Antibody design against a UPF0102 protein

The target is UPF0102 protein AUH29_15655, from Bacteria candidate phyla: MDERRSADRRRSVGQAAEEAAARCLERAGLTVVARNVRLPEGEIDLVCRQRDLVVFVEVKCRRADWGEAPAAAVSWRKQRRLVRLAQHYLKWKRLETARCRFDVVAVTLDAQGGSHVRHIPAAFDASGIA

The starting antibody Fv, with VH and VL each numbered sequentially, is: VH: EVQLVESGGGLVQPGGSLRLSCAASGFNIEYYDMSWVRQAPGKGLEWVANIEGGDDNTYYLDSLKGRFTISRDNAKNSLYLQMNSLRAEDTAVYYCARAPTYIVEEGVPWGQGTLVTVSS VL: DIQMTQSPSSLSASVGDRVTITCRASQGIYSFLAWYQQKPGKAPKLLLYAASKLQSGVPSRFSGSGSGTDFTLTISSLQPEDFATYYCQQLGDDTETFGQGTKVEIK

Predicted starting complex, target first:
């Protein structure tokens, strides 16, 4: 099996989930302004704007299995990292006074290659940042 | 049905070692942060260790670093705690738990606990 | 480690009372805090996460508030099944420190 083709498929699946999330967010009235923002502490999946609001978005992609709740669960450690990344981004872009919000988009993949997209706006209240 | 079942507790002498196991069912342990939490008789809860879901990054209570090791076997859907150089103050009920998430999910399971007694 | 100071250590209350339990973190932890209930001989049960969000299946008489360093768990009308020990847990750094607990006893 060609390792390059397998790696390309994995990247394509991740990109497809991220594109589905971006489309969902734009239908909700947000503008995607940055993607896959790499910082020393890690990566922000999507950054969106709505007027004065900066929205940091975590995209979760899981296959449907085990009958567990839709794959929206985000660990505390990952959320803490996103808050630190958001603080870095706001300082870097000189947006320290901006209002901000943290959203989750859960993408659940079925066996037929279809996806179900769930947008959870204001999934975490980090009022101490603002 | 989501369950966590601990095993491997018992009586051990100071300086000894013990390995605790936690078998998970009803969910894939690979995707979740998992914790060990202990409670000495008559005392409060004390966080011991955590292993991240997806990644195998581990975290420990500072006083336990070097003596305790948390690990996970995704193929067996099981969590472990290796405890070395045991002391009397390690006597406690040890719980396996799925760490809480910040989005509402069904059930946040804890095991029933397994008793570790460190005594001469 | 972030220290959690939980108060009071115990309280006596009657059915129907409003009960308030507080936790103070030694450092800011935003809303990275969970509340647990534990009955004797049982594993702890998660009540609230993200400081104020109610876990599925937990009665609405339980509520949480606070961010930063000061957090409150409130039981609006105490019920017989609420006599238990309550713990906060900070999730704001790499350690996940518990408060020392608050025992709620029947008056």
């Amino acid at each position: 099996m060609d390792e390059r083709r397998s790696a390309d498929r994995r990247r394509s699946v991740g990109q497809a989930a991220e594109e589905a999330a971006a489309r969902c967010l734009e239908r909700a009235g947000l503008t995607v302004v940055a993607r896959n923002v790499r910082l020393p502490e890690g990566e922000i999946d999507l950054v969106c704007r709505q007027r004065d609001l900066v929205v940091f978005v975590e995209v979760k992609c899981r296959r449907a299995d085990w009958g567990e709740a839709p794959a929206a669960a985000v660990s505390w450690r990952k959320q803490r990292r996103l808050v630190r990344l958001a603080q870095h981004y706001l300082k870097w872009k000189r947006l320290e006074t901006a209002r901000c919000r943290f959203d989750v988009v859960a993408v659940t993949l079925d066996a037929q290659g279809g996806s179900h997209v769930r947008h959870i706006p204001a999934a975490f209240d980090a009022s101490g940042i603002a | 049905e989501v369950q966590l079942v601990e095993s491997g507790g018992g009586l051990v002498q100071p300086g000894g070692s013990l390995r605790l196991s936690c078998a998970a069912s009803g969910f894939n342990i690979e995707y979740y942060d998992m914790s060990w939490v202990r409670q000495a008789p008559g005392k409060g809860l004390e966080w011991v260790a955590n292993i991240e879901g997806g990644d195998d990054n581990t975290y420990y209570l500072d006083s336990l670093k070097g003596r305790f090791t948390i690990s996970r076997d995704n193929a067996k859907n099981s969590l472990y705690l290796q405890m070395n150089s045991l002391r009397a103050e390690d006597t406690a009920v040890y719980y396996c738990a799925r760490a809480p998430t910040y989005i509402v999910e069904e059930g946040v399971p804890w095991g029933q606990g397994t008793l570790v007694t460190v005594s001469s | 480690d972030i220290q959690m100071t939980q108060s009071p250590s115990s309280l006596s209350a009657s059915v129907g009372d409003r009960v308030t339990i507080t936790c103070r973190a030694s450092q800011g932890i935003y809303s990275f805090l969970a509340w647990y209930q534990q009955k004797p001989g049982k594993a702890p049960k998660l009540l609230l996460y993200a400081a104020s969000k109610l876990q599925s299946g937990v009665p609405s008489r339980f509520s949480g508030s606070g961010s930063g360093t000061d957090f409150t768990l409130t039981i609006s009308s105490l019920q017989p099944e609420d006599f238990a020990t309550y713990y906060c847990q900070q999730l704001g750094d790499d350690t996940e420190t518990f408060g020392q607990g608050t025992k709620v006893e029947i008056k």

All structures and binding outcomes here are computational predictions, and none comes from an assay.

1. Problem: What is the predicted binding consequence of VH Pro100Leu + VL Asp94Tyr + VL Glu96Ser? Solution: Decline, and a large one. No reliable pose emerges. Originally, VH Pro100 rests against target Trp76, VL Asp94 forms salt bridges with target Arg77 and Arg80, and VL Glu96 pairs with Arg77. Removing acids from this positive patch is a plausible cause. The starting antibody remains the working design.

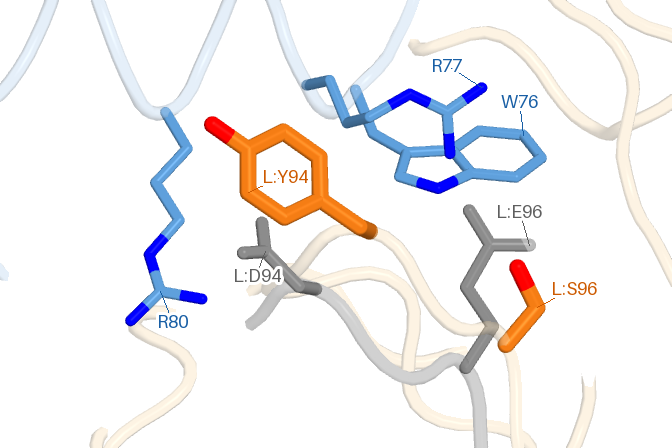
VL Asp94Tyr + VL Glu96Ser near target Trp76, Arg77 and Arg80, with old side chains gray, new ones orange and target residues blue. In every panel, a dashed line is a polar contact in that particular model; some don't hold up in repeat predictions, and the text doesn't count them.

2. Problem: True or false: VH Asp33Tyr + VL Tyr49Lys raises predicted affinity. Solution: False; it falls sharply. VH Asp33, in CDR-H1, only grazes target Ser75 and Arg77, and framework VL Tyr49 has no consistent contact. Without a dependable new pose the cause is uncertain, though both replacements make the binder more positive against an arginine-rich site.

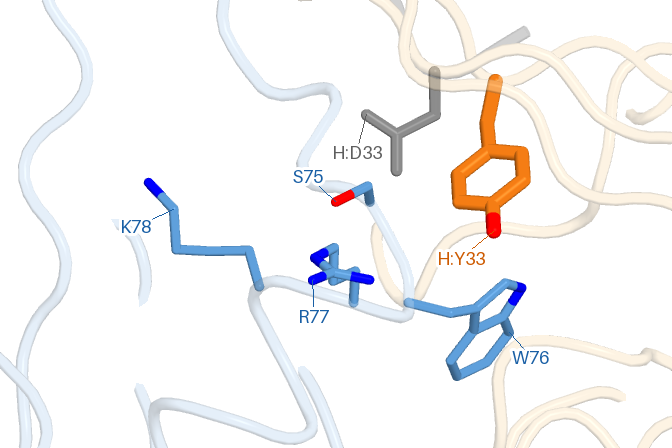
VH Asp33Tyr beside target Ser75, Trp76, Arg77 and Lys78.

3. Problem: Is VL Tyr30Phe + VL Gly92Trp + VL Asp93Ser predicted to outperform the working design? Solution: Yes, it outperforms. In CDR-L3, Gly92 hardly reaches target Arg80, whereas Trp92 hydrogen-bonds to it through the backbone and lies against target Arg80, Val83 and Arg84. Ser93 preserves a backbone bond to Arg80, while Phe30 keeps target Ile129 but loses the hydrogen bond to target Gln87. Covering more helix with a broad ring may drive the gain, though no replacement is tested alone. All three enter the working design.

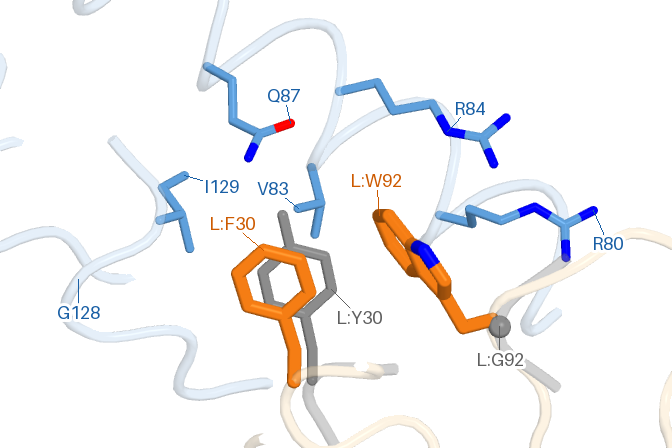
VL Tyr30Phe + VL Gly92Trp near target Arg80, Val83, Arg84, Gln87 and Ile129.

4. Problem: Does VL Phe30Met + VL Phe32Leu + VL Ser93Glu show enhanced predicted affinity over the working design? Solution: No, greatly diminished. In CDR-L1, Phe32 spans target Trp76, Gln79, Arg80, Val83 and Phe124, but Leu32 retains only Gln79 and Arg80. Met30 trades target Ile129 for Val83 and Gly128, and Glu93 keeps the backbone bond. Lost aromatic packing is a likely cost.

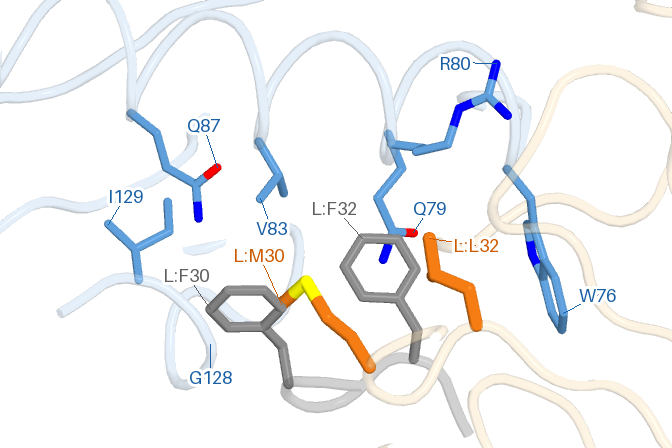
VL Phe32Leu + VL Phe30Met near target Trp76, Gln79, Arg80, Val83 and Ile129.

5. Problem: Does VH Glu30Arg + VH Tyr102Leu improve the modelled fit to the target? Solution: Yes, predicted binding improves. In CDR-H3, Leu102 keeps the backbone-to-backbone bond with target Val74 and nestles among target Val74, Trp76, Gln79, Ala123 and Phe124. It gives up tyrosine's hydrogen bond to Gln79 and contact with target Val104. Neither residue at VH 30 engages the target steadily. Leucine suits this largely nonpolar pocket, but the contacts do not explain the gain. Both replacements join the working design.

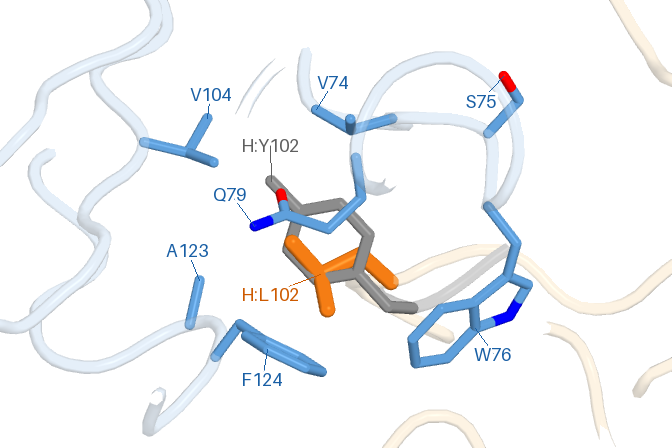
VH Tyr102Leu among target Val74, Trp76, Gln79, Ala123 and Phe124.

6. Problem: Is VH Gly53Glu + VH Pro100Ile + VH Ile103Phe predicted to bind more tightly than the working design? Solution: No; binding is weaker. Glu53 gains salt bridges to target Lys60 and Lys78, and Phe103 extends beyond target Val104 and Ile120 to Ala72, Val74 and Ala123. However, Ile100 loses proline's backbone bond to target Trp76, and VH Glu105 loses its salt bridge to target Arg118. A disturbed CDR-H3 may outweigh the additions.

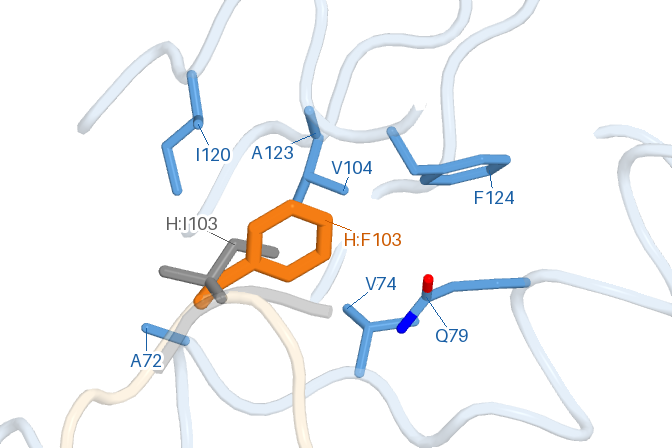
VH Ile103Phe near target Ala72, Val74, Val104, Ile120 and Ala123.

7. Problem: What verdict describes the predicted effect of VH Phe27Glu + VH Leu102Thr + VL Phe32Leu on binding? Solution: Decline, a steep one. The complex has no trustworthy model. VH Phe27 only brushes target Glu68, but VH Leu102 and VL Phe32 both contact target Trp76 and Phe124. Shrinking them together probably underfills this hydrophobic region.

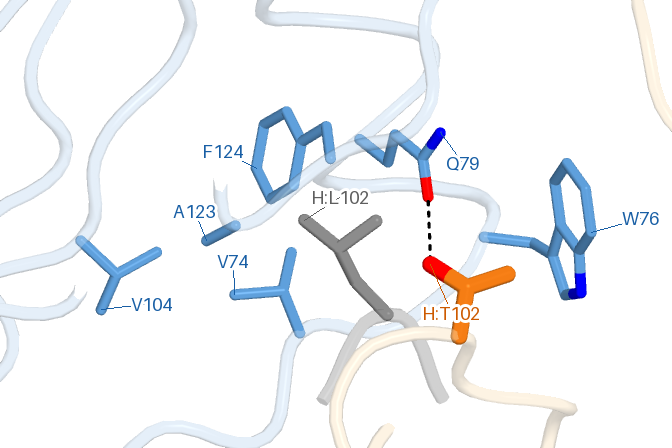
VH Leu102Thr near target Val74, Trp76, Gln79 and Phe124.

8. Problem: True or false: VH Tyr31Phe + VH Gly107Pro boosts predicted affinity. Solution: False; it goes down. Phe31 lies along target Glu68, Ala69 and Pro70 just as tyrosine does, and VH 107 makes no stable contact before or after. The contacts leave this unexplained; the missing hydroxyl or a stiffer CDR-H3 could matter.

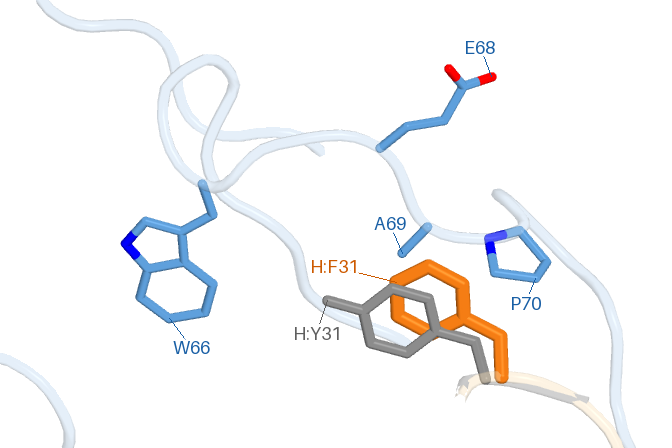
VH Tyr31Phe beside target Glu68, Ala69 and Pro70.

9. Problem: Is VH Tyr31Leu + VL Ser93Trp expected to outperform the working design? Solution: No, it underperforms. Leu31 keeps only target Ala69, losing Glu68 and Pro70, and Trp93 loses the backbone bond to target Arg80. The VH Glu105 salt bridge also disappears. Both sites seem to hold the target less well.

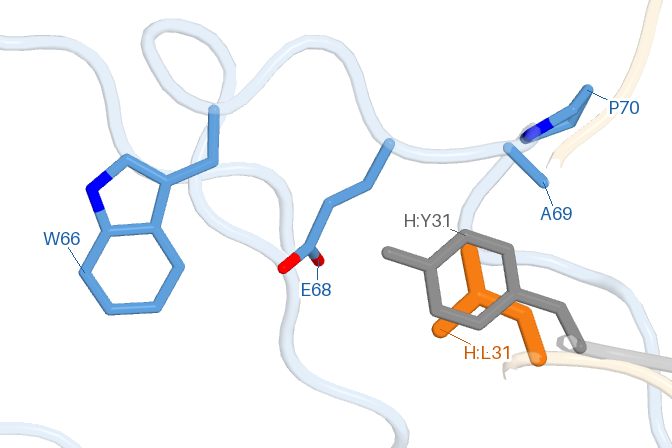
VH Tyr31Leu beside target Glu68, Ala69 and Pro70.

10. Problem: Does VH Tyr31Arg + VH Asp33Tyr + VL Leu91Gln enhance predicted affinity? Solution: No, it is much diminished. Arg31 leaves the target's Glu68–Pro70 stretch, and VH Asn50 loses its hydrogen bond to target Arg77. Tyr33 does reach target Ser75 and Lys78, and Gln91 adds hydrogen bonds to target Trp76 and Arg80. These gains apparently cannot offset the lost ring contacts and added positive charge.

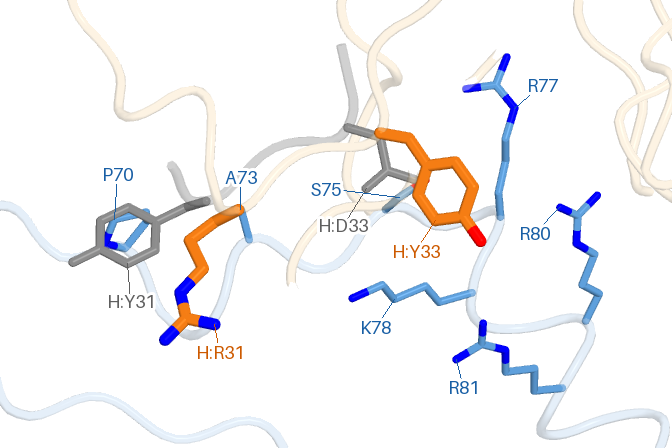
VH Tyr31Arg + VH Asp33Tyr near target Pro70, Ala73, Ser75, Arg77 and Lys78.

11. Problem: Does VH Tyr59Leu + VL Ser31Arg + VL Tyr49Ser improve modelled complementarity? Solution: No, predicted binding worsens greatly. In CDR-H2, Leu59 loses tyrosine's contact with target Arg77. Arg31 gives up target Phe124, while Ser49 still touches target Trp76 with a much smaller side chain. VH Pro100 also loses its backbone bond to Trp76, suggesting that the center of the interface loosens.

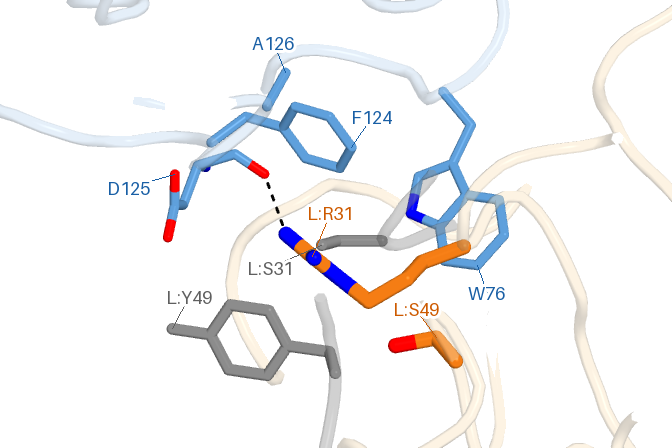
VL Ser31Arg + VL Tyr49Ser near target Trp76, Phe124 and Asp125.

12. Problem: Is VH Thr101Lys + VH Glu105Pro + VL Phe32Leu expected to bind more tightly than the working design? Solution: No; binding is far weaker. No convincing pose is found. VH Thr101 normally sits against target Ala73, and proline cannot replace the salt bridge from VH Glu105 to target Arg118. Losing that acid and the VL Phe32 ring may both contribute.

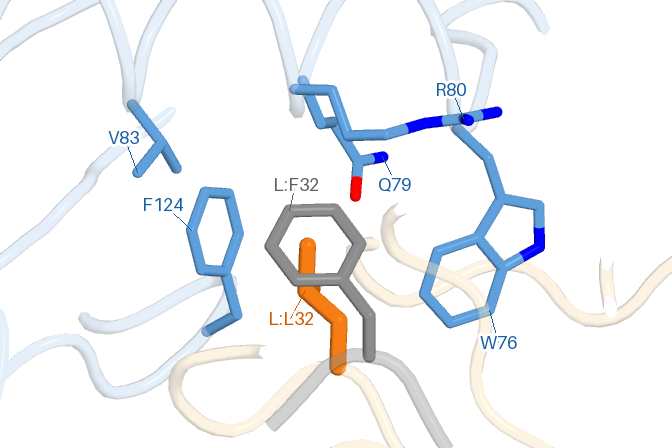
VL Phe32Leu among target Trp76, Gln79, Arg80, Val83 and Phe124.

13. Problem: What is the predicted consequence of VL Phe32Leu + VL Glu96Asp for binding? Solution: Decline, and a severe one. The binder's placement is unresolved. Aspartate keeps the charge but may be too short to pair with target Arg77. The missing VL Phe32 ring is also suspect, as every design lacking it fares much worse.

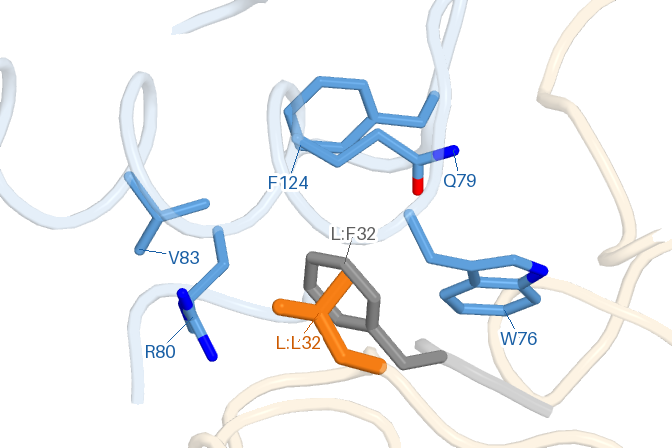
VL Phe32Leu near target Trp76, Arg80 and Phe124.

14. Problem: True or false: VH Asp33Glu + VL Phe30Leu + VL Phe32Leu increases predicted affinity. Solution: False; it drops substantially. The longer Glu33 gains a hydrogen bond to target Ser75 and a salt bridge to target Arg77. Yet Leu30 loses target Ile129 and only skims Val83, while Leu32 loses target Gln79, Arg80 and Val83. The new polar bonds seem unable to compensate for the missing rings.

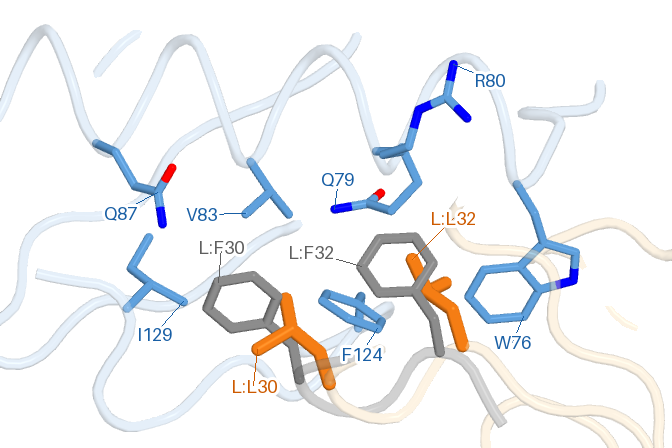
VL Phe32Leu + VL Phe30Leu near target Trp76, Arg80, Val83, Phe124 and Ile129.

15. Problem: Is VH Tyr31Gly + VL Leu91Phe predicted to outperform the working design? Solution: No, it underperforms. Phe91 contacts target Trp76 as leucine does, but Gly31 has no side chain to cover target Glu68, Ala69 and Pro70. VH Leu102 also slips from target Val74 and Ala123. Either loss could weaken the fit.

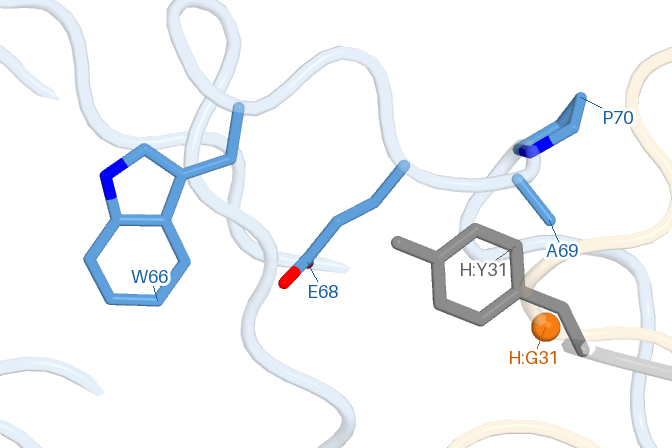
VH Tyr31Gly beside target Glu68, Ala69 and Pro70.

16. Problem: Does VL Phe30Gly + VL Ser31His show enhanced predicted affinity over the working design? Solution: No, strongly diminished. Gly30 surrenders the packing against target Val83 and Ile129, and His31 exchanges target Phe124 for a hydrogen bond to the backbone of target Ser127. That bond is probably poor compensation for the nonpolar contact lost.

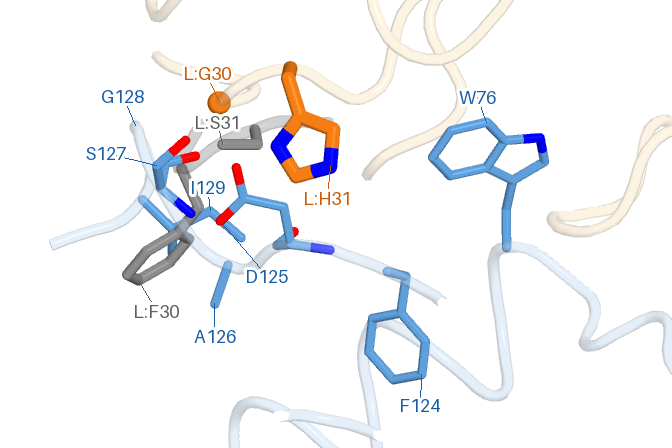
VL Phe30Gly + VL Ser31His near target Phe124, Ser127 and Ile129.

The best overall is design 5, carrying VH Glu30Arg + VH Tyr102Leu + VL Tyr30Phe + VL Gly92Trp + VL Asp93Ser. It is predicted to bind far better than the start, with moderate confidence in its interface. Its sequence is: VH: EVQLVESGGGLVQPGGSLRLSCAASGFNIRYYDMSWVRQAPGKGLEWVANIEGGDDNTYYLDSLKGRFTISRDNAKNSLYLQMNSLRAEDTAVYYCARAPTLIVEEGVPWGQGTLVTVSS VL: DIQMTQSPSSLSASVGDRVTITCRASQGIFSFLAWYQQKPGKAPKLLLYAASKLQSGVPSRFSGSGSGTDFTLTISSLQPEDFATYYCQQLWSDTETFGQGTKVEIK

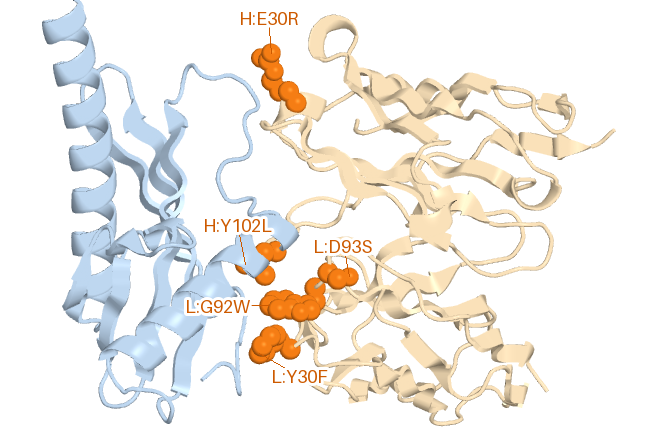
The final complex, with the target pale blue, the binder pale orange and side chains that differ from the start as orange spheres.

The predictions favor hydrophobic packing around target Trp76 and Phe124, supplied by VL Phe32 and VH Leu102, with VH Pro100 and Leu102 keeping their backbone bonds to target Trp76 and Val74. They favor rings at the edges: VL Phe30 against target Val83 and Ile129, VL Trp92 over target Arg80 and Val83, and VH Tyr31 along target Glu68–Pro70. Target arginines call for acids: VL Asp94 and Glu96 at Arg77 and Arg80, VH Glu52 at Arg81, and VH Glu105 at Arg118. Because replacements come in groups, individual roles remain inferences. The predictions argue against shrinking VL Phe30 or Phe32, replacing VH Tyr31 or Pro100, putting tyrosine at VH 33, and removing the acids that pair with target arginines.